Shaping a nanobody against an Sm-like protein

The starting design is a 123-residue nanobody that sits across the strands and neighboring loops of a putative snRNP Sm-like protein from Vulcanisaeta. All structures here are computed, and every effect on binding is a prediction drawn from them, not a measurement.

Target sequence: MPRCMEIVNEELQKSLNKVILVKLRNGTEIRGVLVGYDQHLNLLLTNTEEVNPKGGVKGGLMIIRGDTVLFISPATS

Starting nanobody: QVQLQESGGGLVQPGGSLRLSCAASGDFTSDHIVGWYRQAPGHQRELVAVKDGGSFTWYTESVKGRFTISRDNARKMVYLQMNSLKPEDTAVYYCNADRVDWDGGGIRRYNYWGQGTQVTVSS

Predicted starting complex, target first:
């Protein structure tokens, strides 16, 4: 999959200022609004909520390091 | 526990510059993500700039190229250098520190706010 990073970049650009779901390699799932990302695909989210495990902390900023991300999903179609 | 105190606001003419400071006390470390927010009368508070303890920075589009966030972890200081100020930059500016600890099966969040400093850009 030599172009997976380019595909992720395209999906991230489309997701700016939209709610996304981020699955981390440790199994944690975070929902939040994507406000920015850098060249290393570190993600800046706001209004974050831990959705797995359930009942987690809500609100606030989160920087998710790109190397911890398993996948990113749009929260809506 | 972390306490934040902003300073450096004031009245400035369009095109001018100001440097905001945010002094942190208590358990502030490089693990905190720092944000500057602003709130103009009649508007919701908006995120302006973000800095982590390393090399990550982010700026909202309207301030890119004019504002620079920086931090000095040893002195527990955060700065916002604001150049080429415009009337639409007029707002109360807030310093925010946010830390997330990954704690077994969950997340613990520690979020702190300063009380704000007024910036007024007017001729």
């Amino acid at each position: 999959m030599p172009r997976c990073m380019e595909i992720v970049n395209e999906e991230l650009q489309k997701s700016l200022n939209k709610v996304i779901l981020v699955k981390l390699r440790n199994g944690t799932e975070i929902r939040g609004v994507l406000v920015g990302y850098d060249q290393h695909l570190n993600l800046l989210l706001t209004n974050t909520e831990e959705v797995n495990p359930k009942g987690g902390v809500k609100g606030g900023l989160m920087i998710i390091r790109g190397d911890t991300v398993l996948f990113i999903s749009p929260a809506t179609s | 526990q972390v306490q934040l105190q902003e300073s450096g606001g004031g009245l400035v003419q369009p095109g001018g510059s100001l440097r905001l400071s945010c002094a942190a006390s208590g358990d502030f470390t490089s693990d905190h993500i720092v944000g500057w927010y602003r709130q103009a009368p009649g508007h919701q508070r908006e995120l302006v700039a973000v800095k982590d303890g390393g090399s990550f920075t982010w700026y909202t589009e309207s301030v890119k190229g004019r504002f620079t966030i920086s931090r000095d972890n040893a002195r527990k200081m955060v700065y916002l250098q604001m150049n080429s100020l415009k009337p639409e930059d007029t707002a109360v500016y807030y310093c925010n520190a946010d830390r997330v600890d990954w704690d077994g099966g969950g997340i613990r969040r520690y979020n702190y706010w300063g009380q704000g400093t007024q910036v007024t850009v007017s001729s």

Numbering is sequential along each chain, with no antibody scheme. The nanobody's CDR2 gathers Val50, Phe56 and Trp58 around target Leu44. Ile33 in CDR1 rests on target Met62 and Ile63, while framework residues Tyr37 and Leu47 meet target Leu61. CDR3 reaches across target Met62 toward the target's Ile30, Glu50 and Val57. Each candidate is compared with the parent sequence, meaning the best design so far.

The first candidate is Asp98→Glu in CDR3, where the aspartate hydrogen-bonds to the backbone of target Leu61. For binding to the target, the mutation is predicted to be beneficial, and it joins the parent sequence. Glutamate keeps the bond and also lies against target Gly60 and Leu61, probably thanks to its extra methylene.

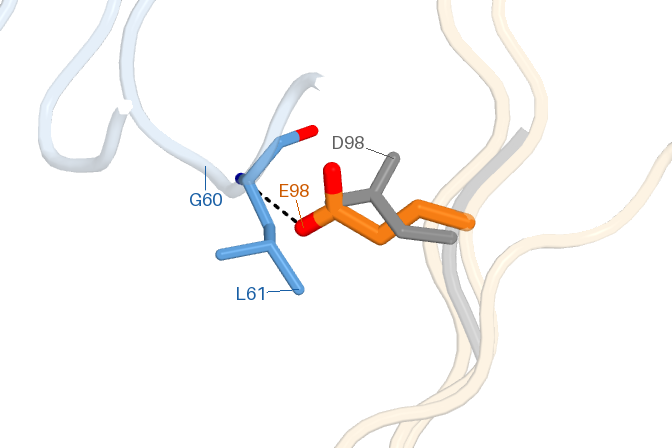
Asp98→Glu beside target Gly60 and Leu61, with the old side chain gray, the new one orange and target residues blue. These views use one predicted model apiece and draw its polar contacts as dashes; only those that persist from model to model count as bonds in the text.

Arg109→Trp replaces a CDR3 arginine that touches target Val57 and hydrogen-bonds to target Thr48 and the backbone of target Gly59 and Leu61. The variant is expected to keep about the same affinity, so the parent sequence stays. Tryptophan spreads over target Thr48, Val57, Lys58, Gly59 and Met62, and that packing may offset the lost bonds.

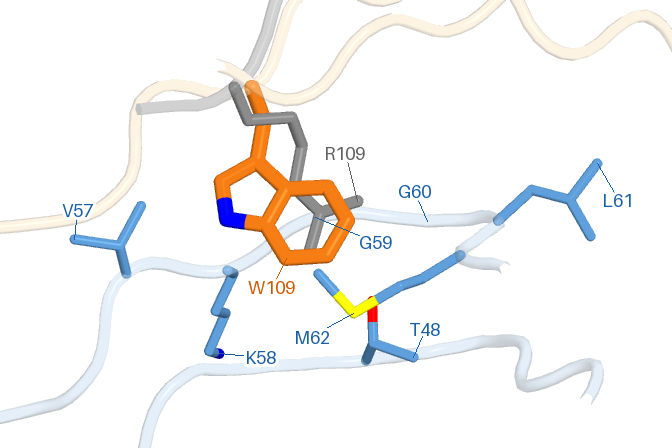
Arg109→Trp with target Thr48 and the stretch from Val57 to Met62.

The next candidate combines Arg109→Trp with Trp102→Phe and Ile107→Gly, all in CDR3. In the parent, Trp102 leans on target Leu24, and Ile107 on target Thr28, Ile30 and Glu50. Carrying all three, the binder is greatly improved in predicted binding and becomes the parent sequence.

The pose shifts. Phe102 settles among target Ile30, Thr48, Glu49, Glu50, Val57 and Met62, while Trp109 lies along target Lys58 to Gly60. The binder's Gly104 gains backbone hydrogen bonds to target Glu50 and Asn52, and its Asp52 reaches target Ile63. Less bulk at 102 and 107 may let the loop seat more closely, though no single mutation can take the credit.

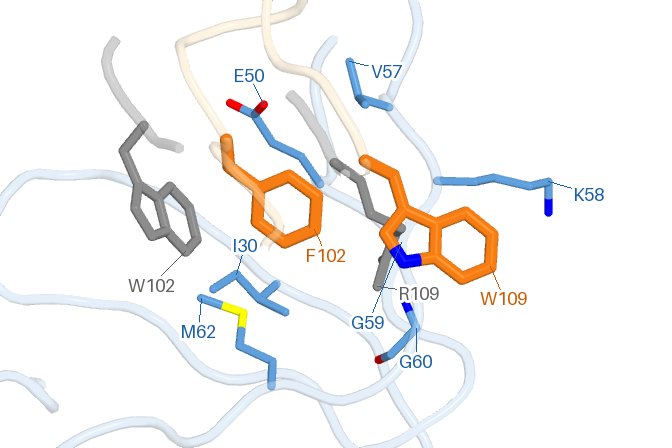
Trp102→Phe and Arg109→Trp near target Ile30, Glu50, Val57 to Gly60 and Met62, with the old binder laid onto the new pose.

In CDR2, Trp58→Arg changes a residue that covers target Val35 and Leu44. The mutation is predicted to be strongly detrimental and is dropped. No reliable pose emerges, but a flexible, charged side chain is plausibly a poor substitute for a broad ring on this nonpolar patch.

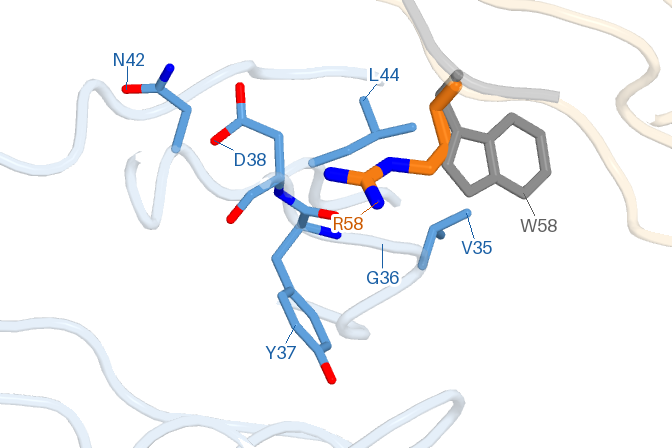
Trp58→Arg laid onto the parent's pose, near target Val35 to Asp38, Asn42 and Leu44.

Ile33→Phe, Val100→Ala and Asp103→Glu come together. Ile33 spans target Leu61 to Ile63, while in CDR3 Val100 touches target Met62 and the Asp103 backbone bonds to target Glu50. This variant is expected to lose much of the parent's affinity, and its placement is uncertain. Crowding at 33 or lost packing at 100 could contribute.

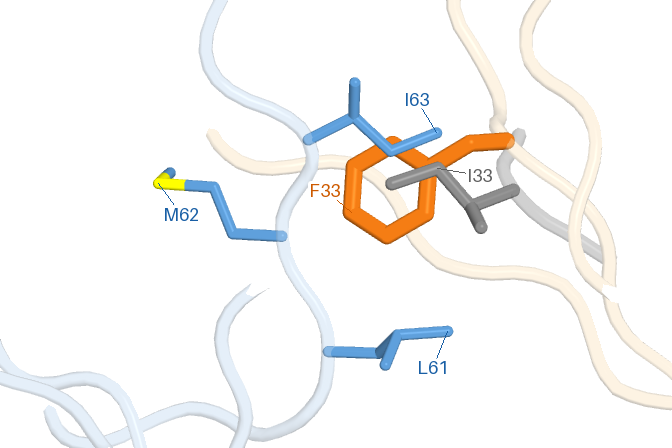
Ile33→Phe with target Leu61, Met62 and Ile63.

Val50→Trp enlarges a CDR2 residue that sits against target Leu44. Carrying it, the binder is severely impaired in modeled binding and has no dependable pose. The binder's Phe56 and Trp58 already share that leucine, so there is probably little room for another ring.

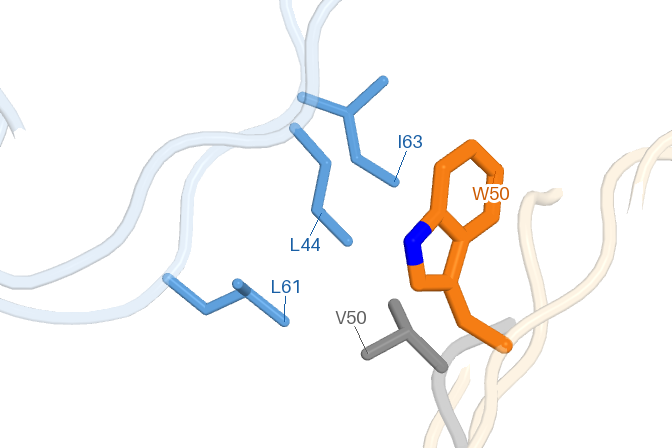
Val50→Trp with target Leu44, Leu61 and Ile63.

Trp109→Leu exchanges the ring lying along target Lys58, Gly59 and Gly60 for a branched side chain. The predicted effect is highly detrimental. Leucine only grazes the target, Phe102 loses target Thr48 and Glu49, and Gly104 loses its bond to target Glu50. Glycines leave the target's backbone exposed, and a long or flat side chain likely covers it better than leucine can.

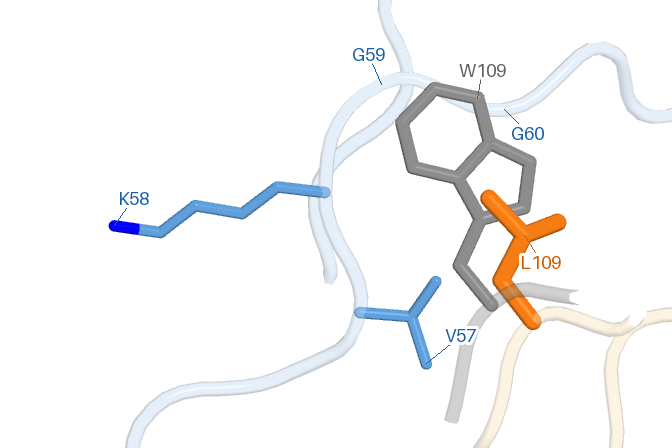
Trp109→Leu with target Val57 through Gly60.

Gly104→Tyr, Gly106→Glu and Gly107→Ala add side chains to the CDR3 glycine run. Gly104 bonds through its backbone to target Glu50 and Asn52, and the other two brush target Val57. The variant is predicted to suffer a large loss of affinity. Neither Tyr104 nor Glu106 finds a lasting contact, although the Ala107 backbone bonds to target Glu50. The loop may need a turn that comes easily only with some of these glycines.

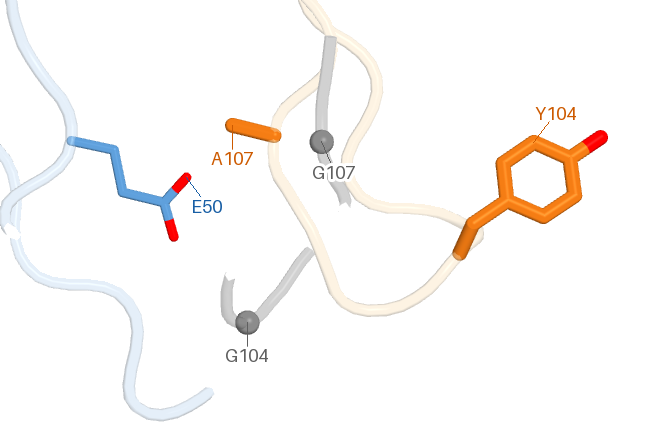
Gly107→Ala and Gly104→Tyr with target Glu50, the parent laid onto the new pose.

Another candidate joins Ile33→Glu, Phe102→Tyr and Asp103→Arg. These positions supply, respectively, packing on target Leu61 to Ile63, the ring between target Ile30 and Met62, and a backbone bond to target Glu50. With these mutations, computed binding is greatly impaired. Glu33 bonds to the backbone of target Ile63 but leaves target Leu61, Tyr102 touches less of its site, and Arg103 has no stable partner. Added polarity at largely nonpolar contacts may be part of the cost.

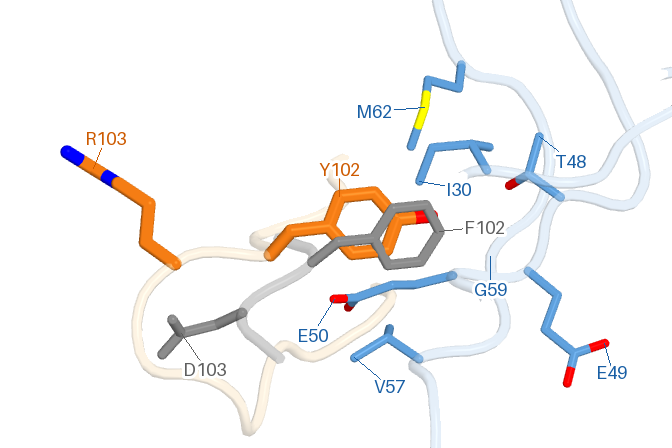
Phe102→Tyr and Asp103→Arg with target Ile30, Thr48 to Glu50, Val57 and Met62.

Asp52→Leu, Glu98→Thr and Gly104→Ile span CDR2 and CDR3. Asp52 touches target Ile63, Glu98 holds target Gly60 and Leu61, and Gly104 bonds to target Glu50 and Asn52. Together they are predicted to be very detrimental. Without a trustworthy pose, contacts cannot say which mutation matters.

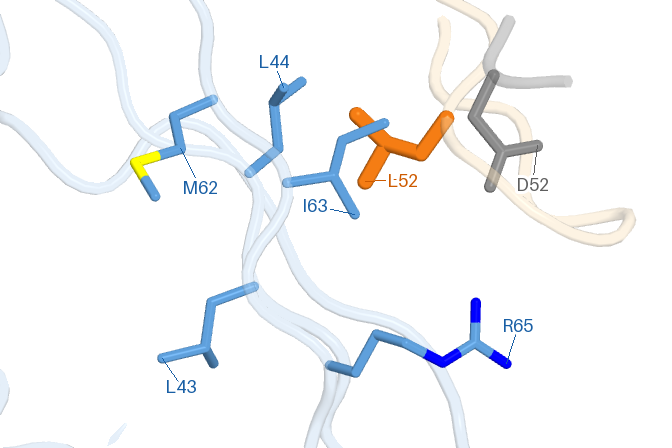
Asp52→Leu laid onto the parent's pose, near target Leu43, Leu44, Met62, Ile63 and Arg65.

Phe102→Asp puts a small acid in place of the ring nestled among target Ile30, Glu50, Val57 and Met62. The variant is expected to lose affinity sharply. Aspartate makes no sustained contact, and the binder's Leu47 and Val100 lose their packing too. A negative charge probably suits neither the hydrophobic residues here nor the nearby glutamates.

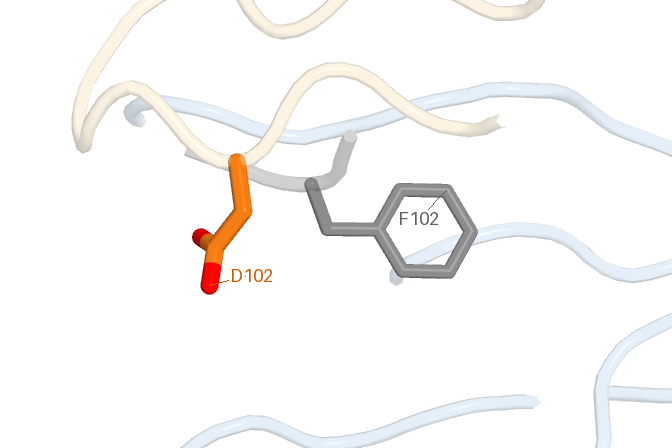
Phe102→Asp, with the parent laid onto the new pose.

Ile33→Leu, Phe56→Met and Glu98→Thr follow. Ile33 and Glu98 both meet target Leu61, while Phe56 fits against target Asp38, Asn42, Leu44 and Ile63. Carrying this set, the binder is heavily impaired in predicted binding and cannot be placed with confidence. Shape may matter at 33 and 56, or threonine may be unable to supply the bond at 98.

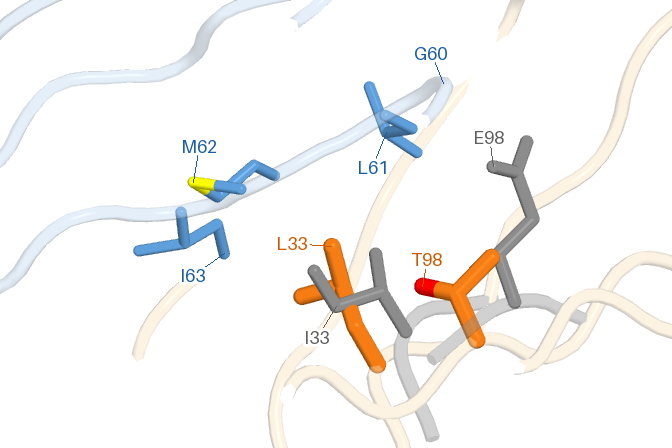
Ile33→Leu and Glu98→Thr with target Gly60 through Ile63.

Phe102→Leu returns to the ring bordered by target Ile30, Thr48 to Glu50, Val57 and Met62. For binding, the mutation is predicted to be roughly neutral, and the parent sequence keeps phenylalanine. Leucine retains target Ile30, Glu50 and Met62, suggesting that hydrophobic filling is the main requirement. Gly104 loses its backbone bonds here, so those appear dispensable.

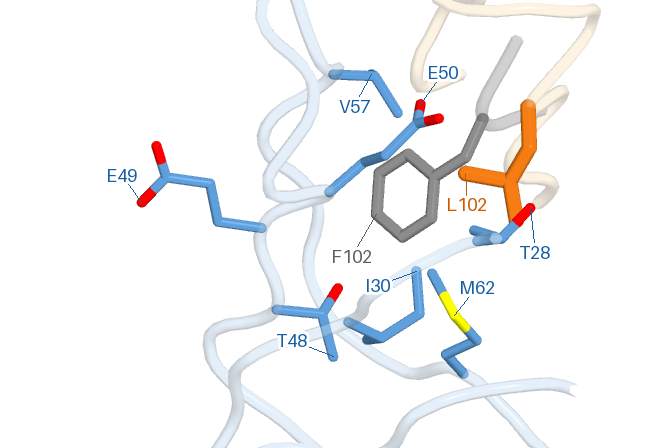
Phe102→Leu with target Thr28, Ile30, Thr48 to Glu50, Val57 and Met62.

Ile33→Ser, Asp52→Met and Trp58→Met alter two residues touching target Ile63, along with the ring over target Val35 and Leu44. The variant is predicted to bind far more weakly, with no convincing pose. Reduced nonpolar coverage at 33 and 58 is a possible cause, though the effects cannot be separated.

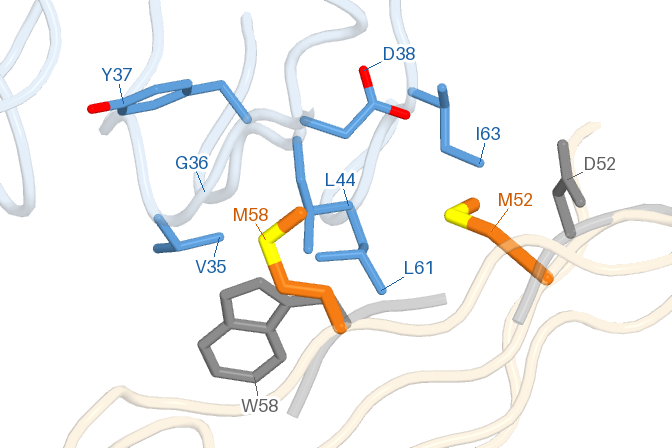
Trp58→Met and Asp52→Met with target Val35 to Asp38, Leu44, Leu61 and Ile63.

Trp58→Val, on its own, places a small hydrophobic residue where tryptophan covers target Val35 and Leu44. With it, the binder is badly impaired in modeled binding, and its position is unresolved. Since arginine also fares poorly, this patch seems to need both breadth and nonpolar character.

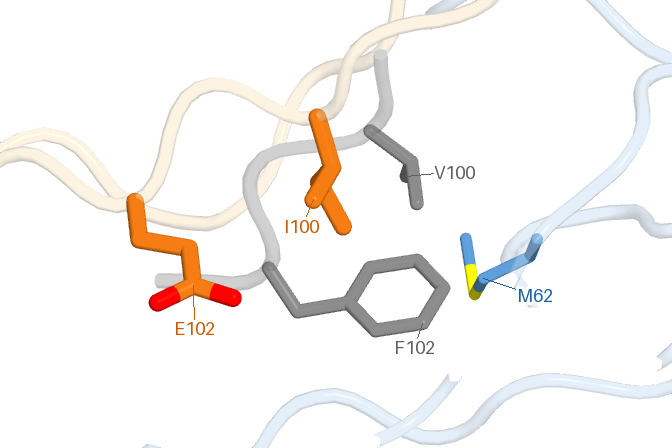
Phe102→Glu and Val100→Ile with target Met62, the parent laid onto the new pose.



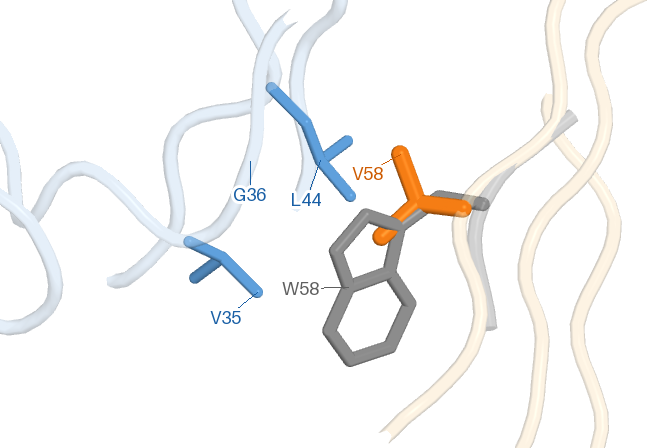
Trp58→Val with target Val35, Gly36 and Leu44.

Gly105→Met adds a side chain to a CDR3 residue whose backbone bonds to target Glu50. The predicted effect is about neutral, and glycine stays. Methionine only skims target Glu50, Asn52 and Lys54, while the binder's Asp103 comes close to the like-charged target Glu50. There seems to be room here, but little to grip.

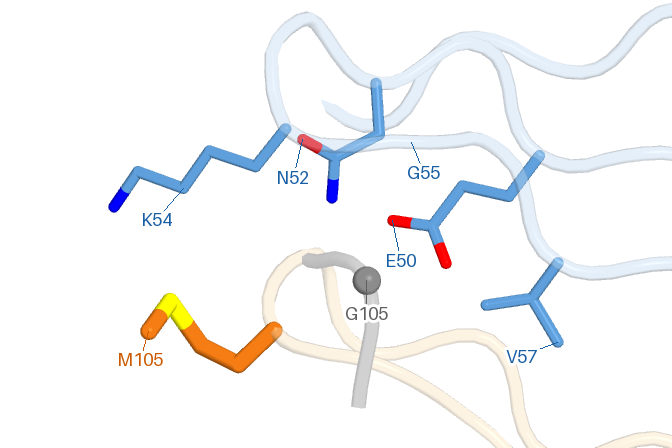
Gly105→Met with target Glu50, Asn52, Lys54, Gly55 and Val57.

Phe102→Tyr, Gly107→Ser and Trp109→Tyr each bring a hydroxyl to CDR3. In the parent, Phe102 sits between target Ile30 and Met62, Gly107 brushes target Val57, and Trp109 covers target Lys58 to Gly60. The variant is expected to lose affinity. Tyr102 hydrogen-bonds to target Thr48 and Gly59, and Ser107 presses on target Val57, but Tyr102 packs less widely and Tyr109 misses target Lys58. The new bonds may not repay the lost packing and the cost of taking hydroxyls out of water.

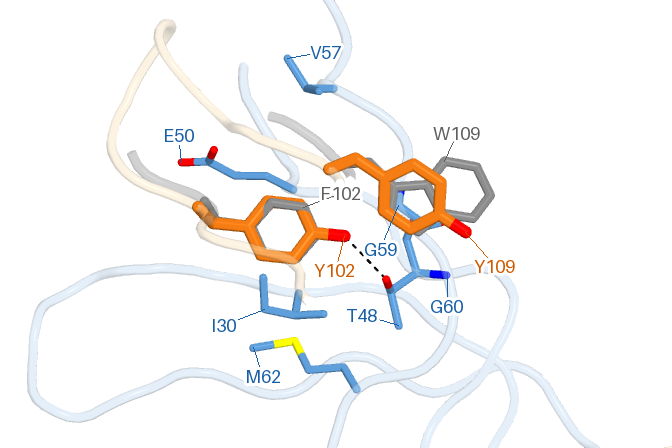
Phe102→Tyr and Trp109→Tyr with target Ile30, Thr48, Glu50, Val57, Gly59, Gly60 and Met62.

One further candidate, made from the same parent just before Trp58→Val, combines Glu98→Ser, Val100→Ile and Phe102→Glu. Glu98 holds target Gly60 and Leu61, and the other two share target Met62. Predicted binding is greatly impaired. The pose shifts, Ser98 and Ile100 make only glancing contact, and Glu102 finds no lasting partner, which echoes aspartate at that position.

The best design overall carries Asp98→Glu, Trp102→Phe, Ile107→Gly and Arg109→Trp. It is predicted to bind far better than the start, with moderate confidence in its modeled interface.

Final nanobody: QVQLQESGGGLVQPGGSLRLSCAASGDFTSDHIVGWYRQAPGHQRELVAVKDGGSFTWYTESVKGRFTISRDNARKMVYLQMNSLKPEDTAVYYCNAERVDFDGGGGRWYNYWGQGTQVTVSS

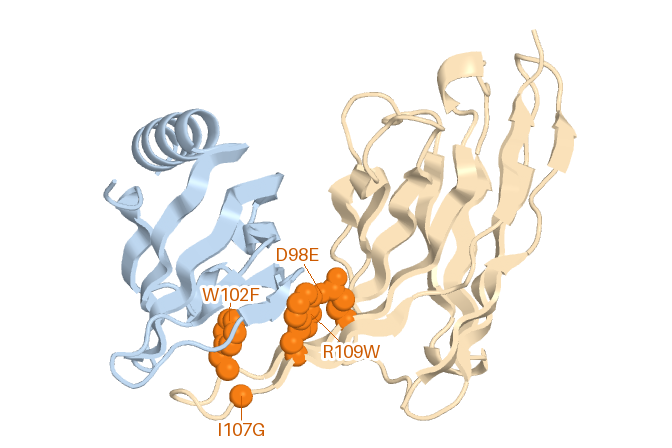
The final complex, with the target pale blue, the binder pale orange and side chains that differ from the start as orange spheres.

The predictions favor a binder that covers target Leu44 with a compact Val50 and the aromatic Phe56 and Trp58, and meets target Leu61 to Ile63 with Ile33, Tyr37 and Leu47. In CDR3 they favor glutamate at 98 to reach the backbone of target Leu61, phenylalanine or leucine at 102, and tryptophan at 109 along target Lys58 to Gly60, with a glycine-rich turn between. They disfavor an acid at 102, bulk at 50, a small or charged residue at 58 and leucine at 109. Across these candidates, well-fitted nonpolar surface appears to count for more than added hydrogen bonds.